User: An aspartate sits in a loop of my target, a bacterial reactive intermediate/imine deaminase. How does this 92-residue minibinder meet it?

Target: MMKLINDPKSPAAIGPYSHAVTVGNLLFTSGQIPINPETSSIVEDEIRVQTEQVINNLASILQSQDLSLNNIIKTTVFLKDIKEFADFNSVYETRFGSHKPARSTIEVASLPLNSRVEIEAVAEIPNLQE

Starting binder: QDLLADLENLPNLKKQIKRYEQGPLFDEFLAAAKRDERLSRILKARVVFAYARKNPDKLTDEDFDLLERQRERYAKTKNGPEVDDILARRRQ

This is the structural model for those sequences.
């Protein structure tokens, strides 16, 4: 059974999408951009600051479903400028720690609201079945 | 002491529960699991459930909250009735 998820602590989903969808033991997030949920605005125009906010937004969606970043199995990273990869990756590595999901990182022509980074994730929901 | 080693790995979590449930450190194991920001609330509730089966009168309000938050998930499992029984013993 598919379930639609909207986290009230994440930036509002304006448009025909949900923050996440679950099916079976998988959770798929929408792509997160660096909007601060308190201000509804894109944070400072700098890749490290924006990467922190994107990961915070992912973490919030996951927390709404009783998950953490450690439940992520795949990330897809969209960068406006691939030359910023090292700075992006420094923040990403700090936030994920020893957890290493599968990852794709690509450069794109543009991102919503002139963001520098967008990330979507797939997470695994632990099974309580004994 | 590595109380928190990779508890999100479900086979490892089961091993650690079995290791600690028979010994004097089960209270400490539960406390450590609850503080672990890397452990999902879903699996924190699984530790609480295992603890409650051995220590039915020692659950705190936080423990009940963790377990109750997962009631819908547990209802889909064979342990649903037992979780409901534990929750019904809560004092308010």
């Amino acid at each position: 059974m598919m379930k639609l998820i909207n986290d009230p602590k994440s930036p509002a989903a304006i448009g025909p999408y949900s923050h996440a969808v679950t099916v079976g033991n998988l959770l798929f997030t929408s792509g997160q951009i660096p909007i601060n949920p308190e201000t509804s605005s894109i944070v400072e125009d700098e890749i490290r600051v924006q990467t922190e906010q994107v990961i915070n937004n992912l973490a919030s969606i996951l927390q709404s479903q009783d998950l953490s970043l450690n439940n992520i199995i795949k990330t897809t990273v969209f960068l406006k400028d691939i030359k910023e990869f090292a700075d992006f990756n420094s923040v990403y590595e700090t936030r994920f720690g020893s957890h290493k999901p599968a990852r794709s990182t690509i450069e794109v022509a543009s991102l919503p609201l002139n963001s520098r980074v967008e990330i979507e994730a797939v997470a695994e929901i632990p099974n309580l079945q004994e | 002491q590595d109380l928190l080693a990779d508890l999100e790995n479900l086979p490892n979590l089961k091993k650690q529960i079995k290791r600690y449930e028979q010994g004097p450190l089960f209270d400490e194991f539960l406390a450590a699991a609850k503080r672990d920001e890397r452990l999902s609330r879903i699996l924190k509730a699984r530790v609480v459930f295992a603890y409650a089966r051995k220590n039915p009168d020692k659950l705190t309000d936080e423990d009940f909250d963790l377990l109750e938050r997962q009631r819908e998930r547990y209802a889909k499992t064979k342990n649903g009735p037992e979780v409901d029984d534990i929750l019904a013993r809560r004092r308010q």

Model: Every structure and outcome here is computed by a prediction model, with no assay behind it. That aspartate, target D66, forms salt bridges with binder R41 and R69 and a hydrogen bond with Q70. Binder I42, R46, R73, Y74 and T77 gather around L128 in the target's tail, while the backbone of binder R38 hydrogen-bonds to target S68 and N70. This design is the initial baseline, the running best against which each round is judged.

User: What do the binder mutations L43D and R46H do?

Model: Predicted binding is stronger, so both enter the baseline. L43 rests on target P126, whereas D43 only grazes it and N71. H46 keeps arginine's contact with target L128. Binder K14 and N79 gain hydrogen bonds to the tail's backbone, which may explain the gain, though neither mutation can be credited alone.

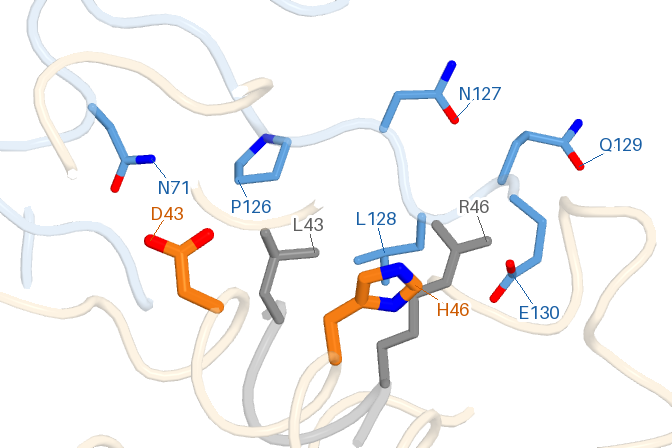
L43D and R46H near target N71, P126 and L128, with old side chains gray, new ones orange and target residues blue. The close-ups each come from a single predicted structure, whose polar contacts are dashed; the text goes by what most predictions agree on, which may be fewer bonds.

User: What about I42K?

Model: It makes predicted binding much weaker and is dropped. I42 lies against target D66, P126 and L128, but the lysine variant cannot be placed reliably. A charge is probably costly between proline and leucine.

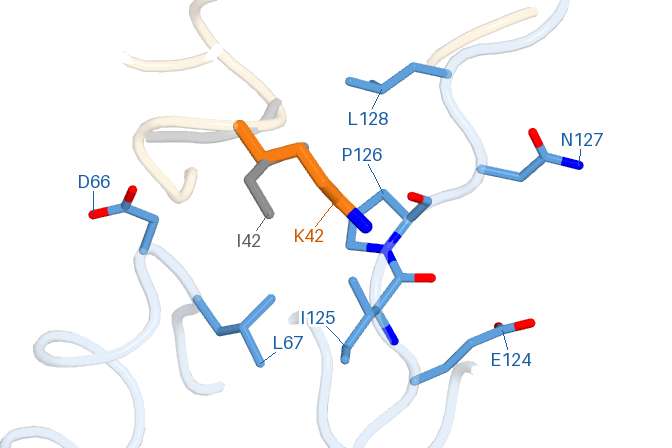
I42K, laid onto the earlier pose, near target D66, P126 and L128.

User: And E8A, R41Y and T77L together?

Model: Predicted binding is weaker, and the baseline stays. Binder position 8 hardly meets the target either way, and L77 keeps threonine's contacts with target L128 and Q129. Y41 still touches target D66 but cannot form the salt bridge. These contacts do not single out a cause.

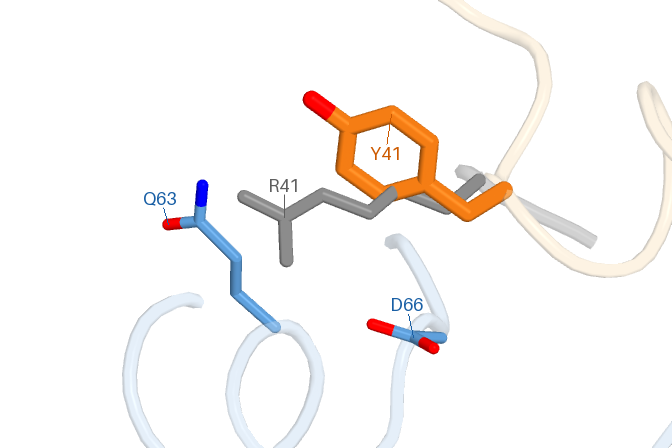
R41Y beside target Q63 and D66.

User: How does R41L fare?

Model: This mutation gives stronger predicted binding and is kept. L41 gives up the salt bridge to target D66 while retaining the packing and backbone hydrogen bond, so losing that bridge seems insufficient to explain the previous round. Binder L10, S40 and I42 gain contacts with target N70, N71 and L67, respectively, suggesting a closer fit.

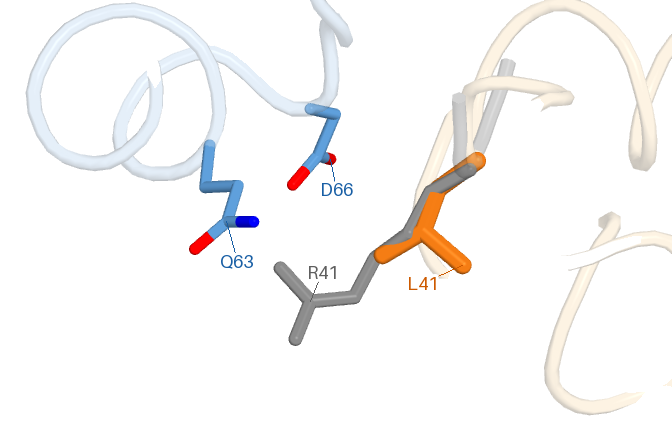
R41L beside target Q63 and D66.

User: What happens with R38Y, S40M and L41R?

Model: Predicted binding becomes far weaker, so none is retained. In the baseline, binder S40 hydrogen-bonds to target N71, flanked by backbone bonds from binder R38 and L41. Methionine lacks serine's hydroxyl and needs more room, but with no dependable model of the complex, the cause stays open.

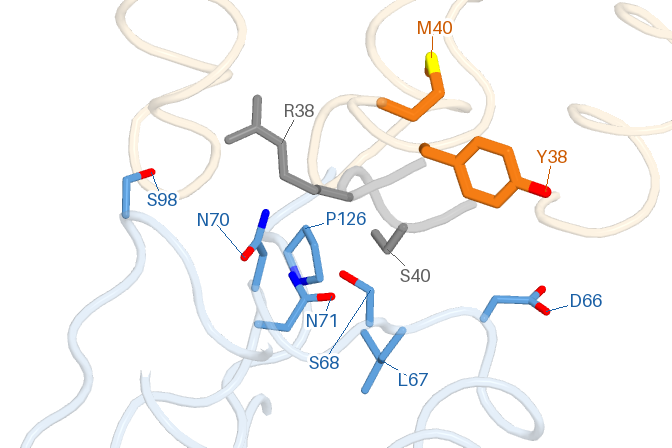
S40M and R38Y, laid onto the earlier pose, near target S68, N70 and N71.

User: And L41S, I42A and H46R?

Model: The baseline holds, because predicted binding is much weaker. The replaced residues cover target D66, L67, P126 and L128, and the variant's placement is uncertain. Shrinking two neighboring hydrophobic side chains plausibly removes packing, although this round cannot separate the three mutations.

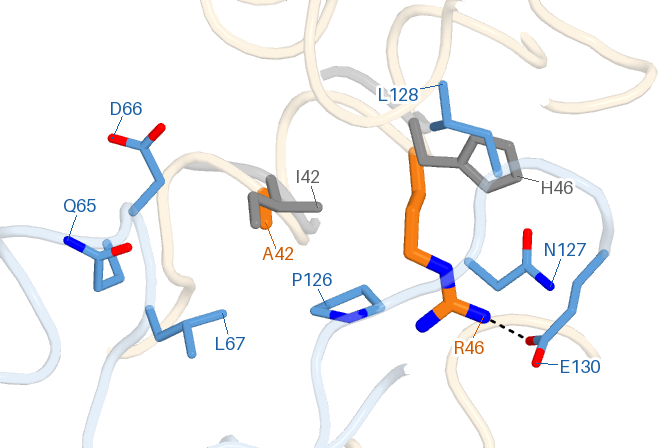
I42A and H46R near target D66, L67, P126 and L128.

User: What does R69Q do?

Model: Predicted binding is far weaker, and arginine stays. Its salt bridge and packing with target D66 give way to a hydrogen bond from neutral glutamine. Binder D43 also loses a hydrogen bond it has by now formed with target N71. Positive charge appears to matter at position 69.

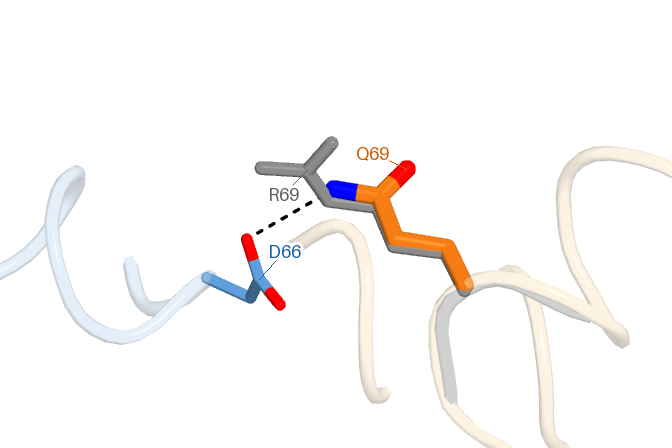
R69Q beside target D66.

User: How about R38L?

Model: Leucine leaves predicted binding much weaker and is discarded. R38 bonds to target S68 and N70 through its backbone, which leucine could also offer, yet no reliable complex emerges. Those contacts do not explain the loss.

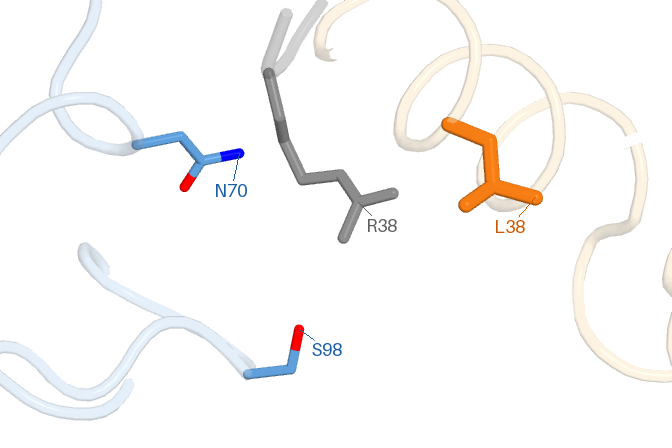
R38L, laid onto the earlier pose, near target N70 and S98.

User: And R69E?

Model: Far weaker predicted binding rules it out. The baseline's salt bridge to target D66 becomes impossible, and the binder has no trustworthy placement. Two facing carboxylates probably repel, consistent with the charge preference that glutamine suggests.

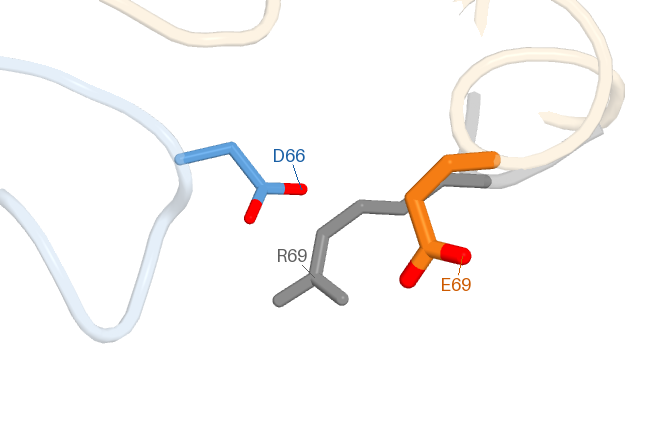
R69E beside target D66.

User: What comes of D36Y?

Model: Predicted binding is stronger, and Y36 joins the baseline. D36 has no lasting target contact, and tyrosine merely brushes target N70. However, binder R38 gains hydrogen bonds to the backbone of target T94 and R95. The benefit may be indirect, with tyrosine helping position that arginine.

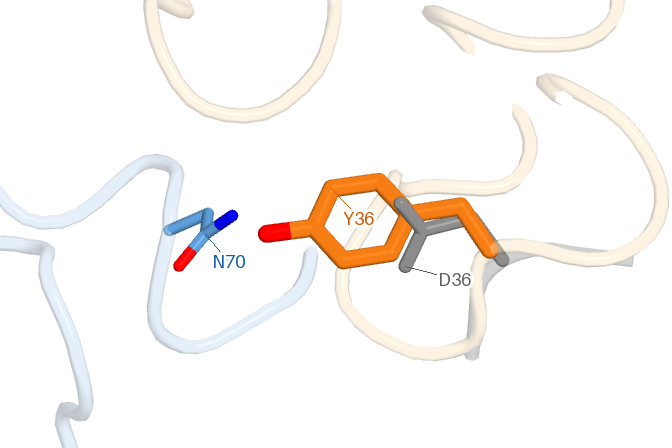
D36Y beside target N70.

User: What about K14Y, R38Y and I42H?

Model: Together they make predicted binding much weaker, so the baseline is unchanged. Binder K14 and R38 normally bond to the target's backbone, while I42 sits among target L67, P126 and L128. The variant finds no convincing arrangement. Lost hydrogen bonds or a polar ring in that hydrophobic patch could each contribute.

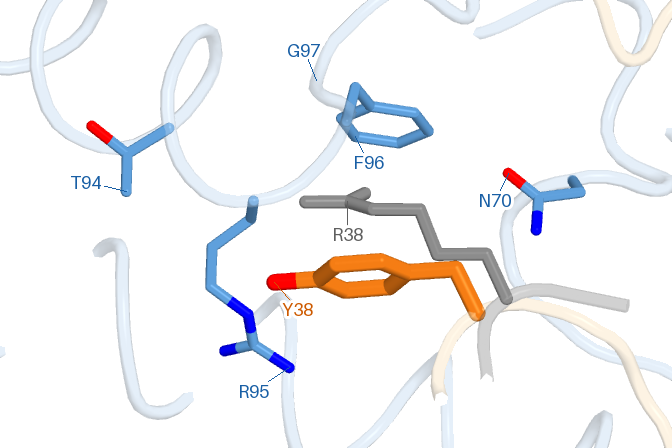
R38Y near target N70, T94, R95 and F96.

User: And H46R, E72D and E82L?

Model: All three carry forward, as predicted binding is stronger. Restored R46 reaches target P126 as well as L128, while H46 meets only L128. Binder K14 trades its bond to target N127 for contact with E130. Positions 72 and 82 have no consistent target contact before or after, making R46 a plausible but unproven source of the gain.

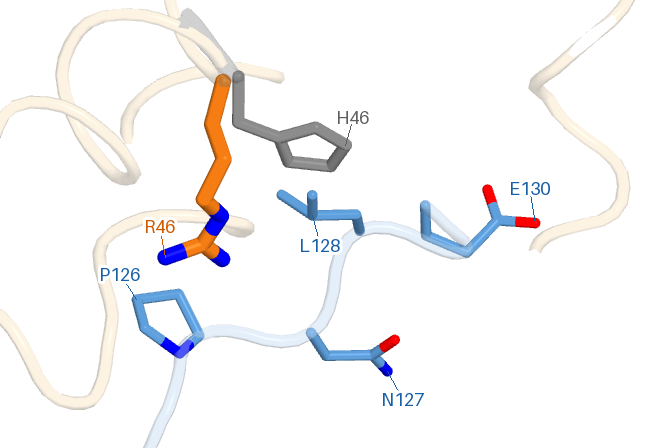
H46R near target P126, L128 and E130.

User: What does reversing one of those, with L82E, do?

Model: Predicted binding is about the same, and the baseline keeps L82. Neither residue steadily touches the target, and a new salt bridge from binder R46 to target E130 brings no clear benefit. The previous gain therefore probably owes little to E82L.

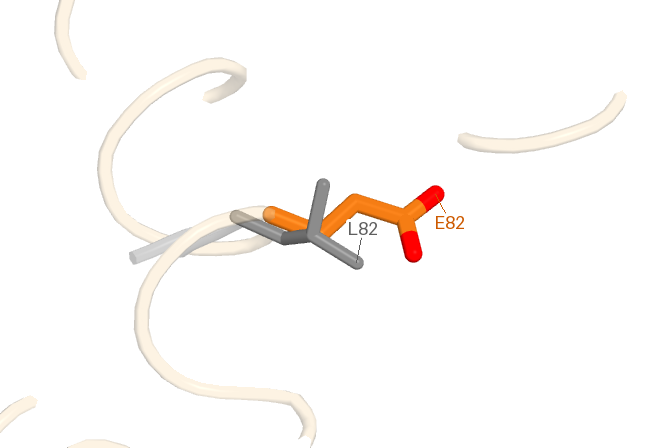
L82E, with no target residue close enough to draw.

User: How do K14I, L41Y and R73Y fare?

Model: Predicted binding is far weaker, and all are dropped. In the baseline, K14 touches target E130, L41 meets D66, and R73 bonds to Q65's backbone while leaning on L128. The variant's position is too uncertain to show which contacts survive or which mutation matters.

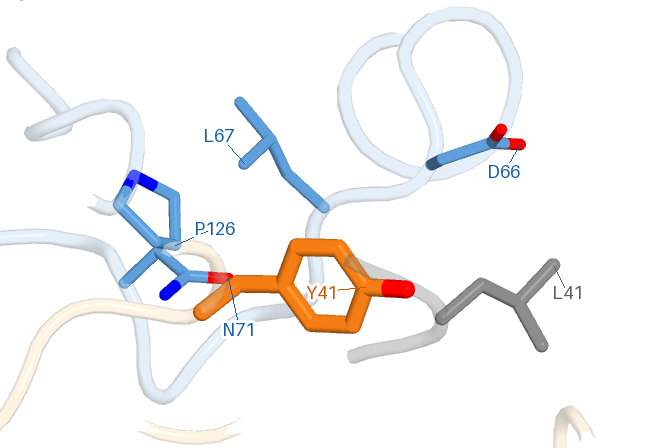
L41Y, laid onto the earlier pose, near target D66, L67 and N71.

User: What about Q70N with Y74I?

Model: The pair gives much weaker predicted binding and is set aside. Q70 hydrogen-bonds to target D66, which the shorter asparagine scarcely reaches. I74 still touches target L128, but binder K78 and N79 lose hydrogen bonds to the tail. Either loss may matter, despite a new salt bridge between binder R73 and target D66.

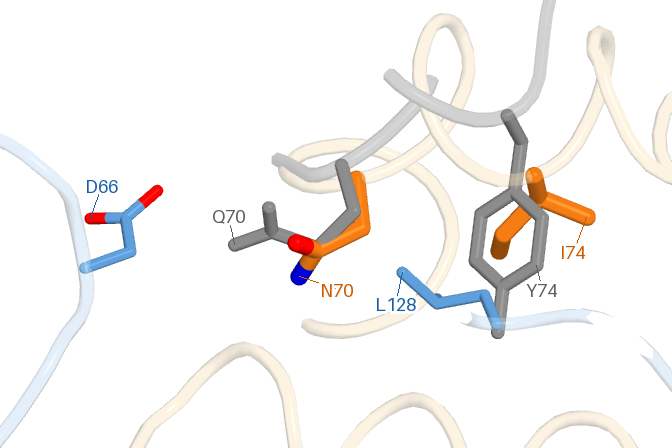
Q70N and Y74I with target D66 and L128.

User: And R38Y with R73W?

Model: Predicted binding is much weaker, so both arginines remain. Y38 keeps the backbone bonds to target S68 and N70 but loses the bond to T94. W73 stays against target L128 but loses the bond to Q65. Arginine's long reach to backbone carbonyls may be what is missing, at either position or both.

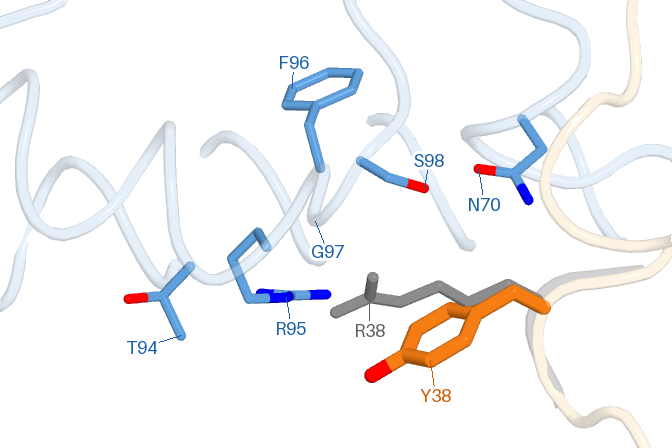
R38Y near target N70, T94 and R95.

User: What does I42A do alone?

Model: It leaves predicted binding far weaker, and isoleucine stays. Alanine preserves the backbone bond to target D66 and contact with P126, but no longer reaches L67 or L128. Binder R73 and T77 also come away from target L128. Isoleucine's bulk seems to help seat the tail.

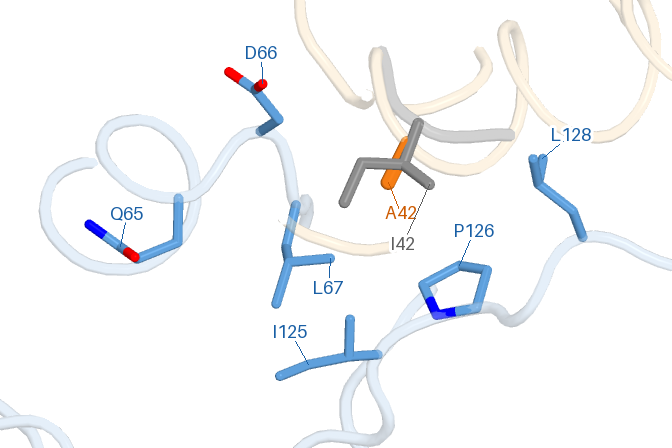
I42A among target D66, L67, P126 and L128.

User: Which design is best overall?

Model: The baseline set in round twelve, whose predicted binding is far stronger than the start's, with a confidently modelled interface. It carries D36Y, R41L, L43D, E72D and E82L, with R46 restored.

Final binder: QDLLADLENLPNLKKQIKRYEQGPLFDEFLAAAKRYERLSLIDKARVVFAYARKNPDKLTDEDFDLLERQRDRYAKTKNGPLVDDILARRRQ

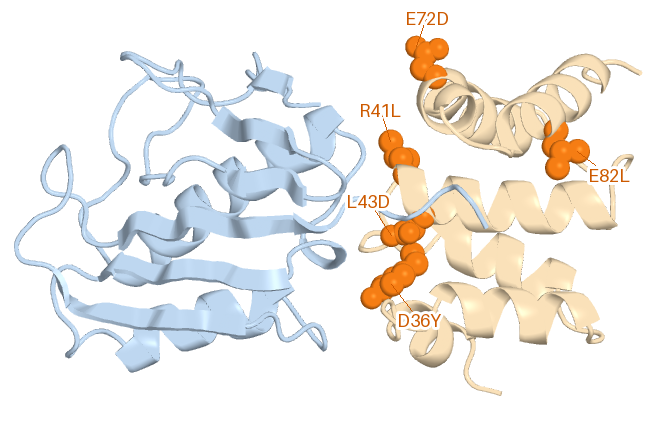
The whole final complex, with the target pale blue, the binder pale orange and side chains that differ from the start as orange spheres.

User: What does this target want from a binder?

Model: The predictions favor a positive charge facing target D66, supplied by binder R69, and a substantial hydrophobic side chain, I42, among target L67, P126 and L128. They also favor arginine at binder position 38, which can reach the backbone of target T94. Single mutations support all three choices, and favor leucine over arginine at binder position 41 and tyrosine over aspartate at 36.

Combined mutations more tentatively support binder Q70 and R73 as long hydrogen-bond donors, and R46 and Y74 as packing partners for target L128. For predicted binding, the things to avoid in the binder are neutralizing or reversing the charge at 69, charging or shrinking 42, and replacing R38 with leucine or, less certainly, tyrosine.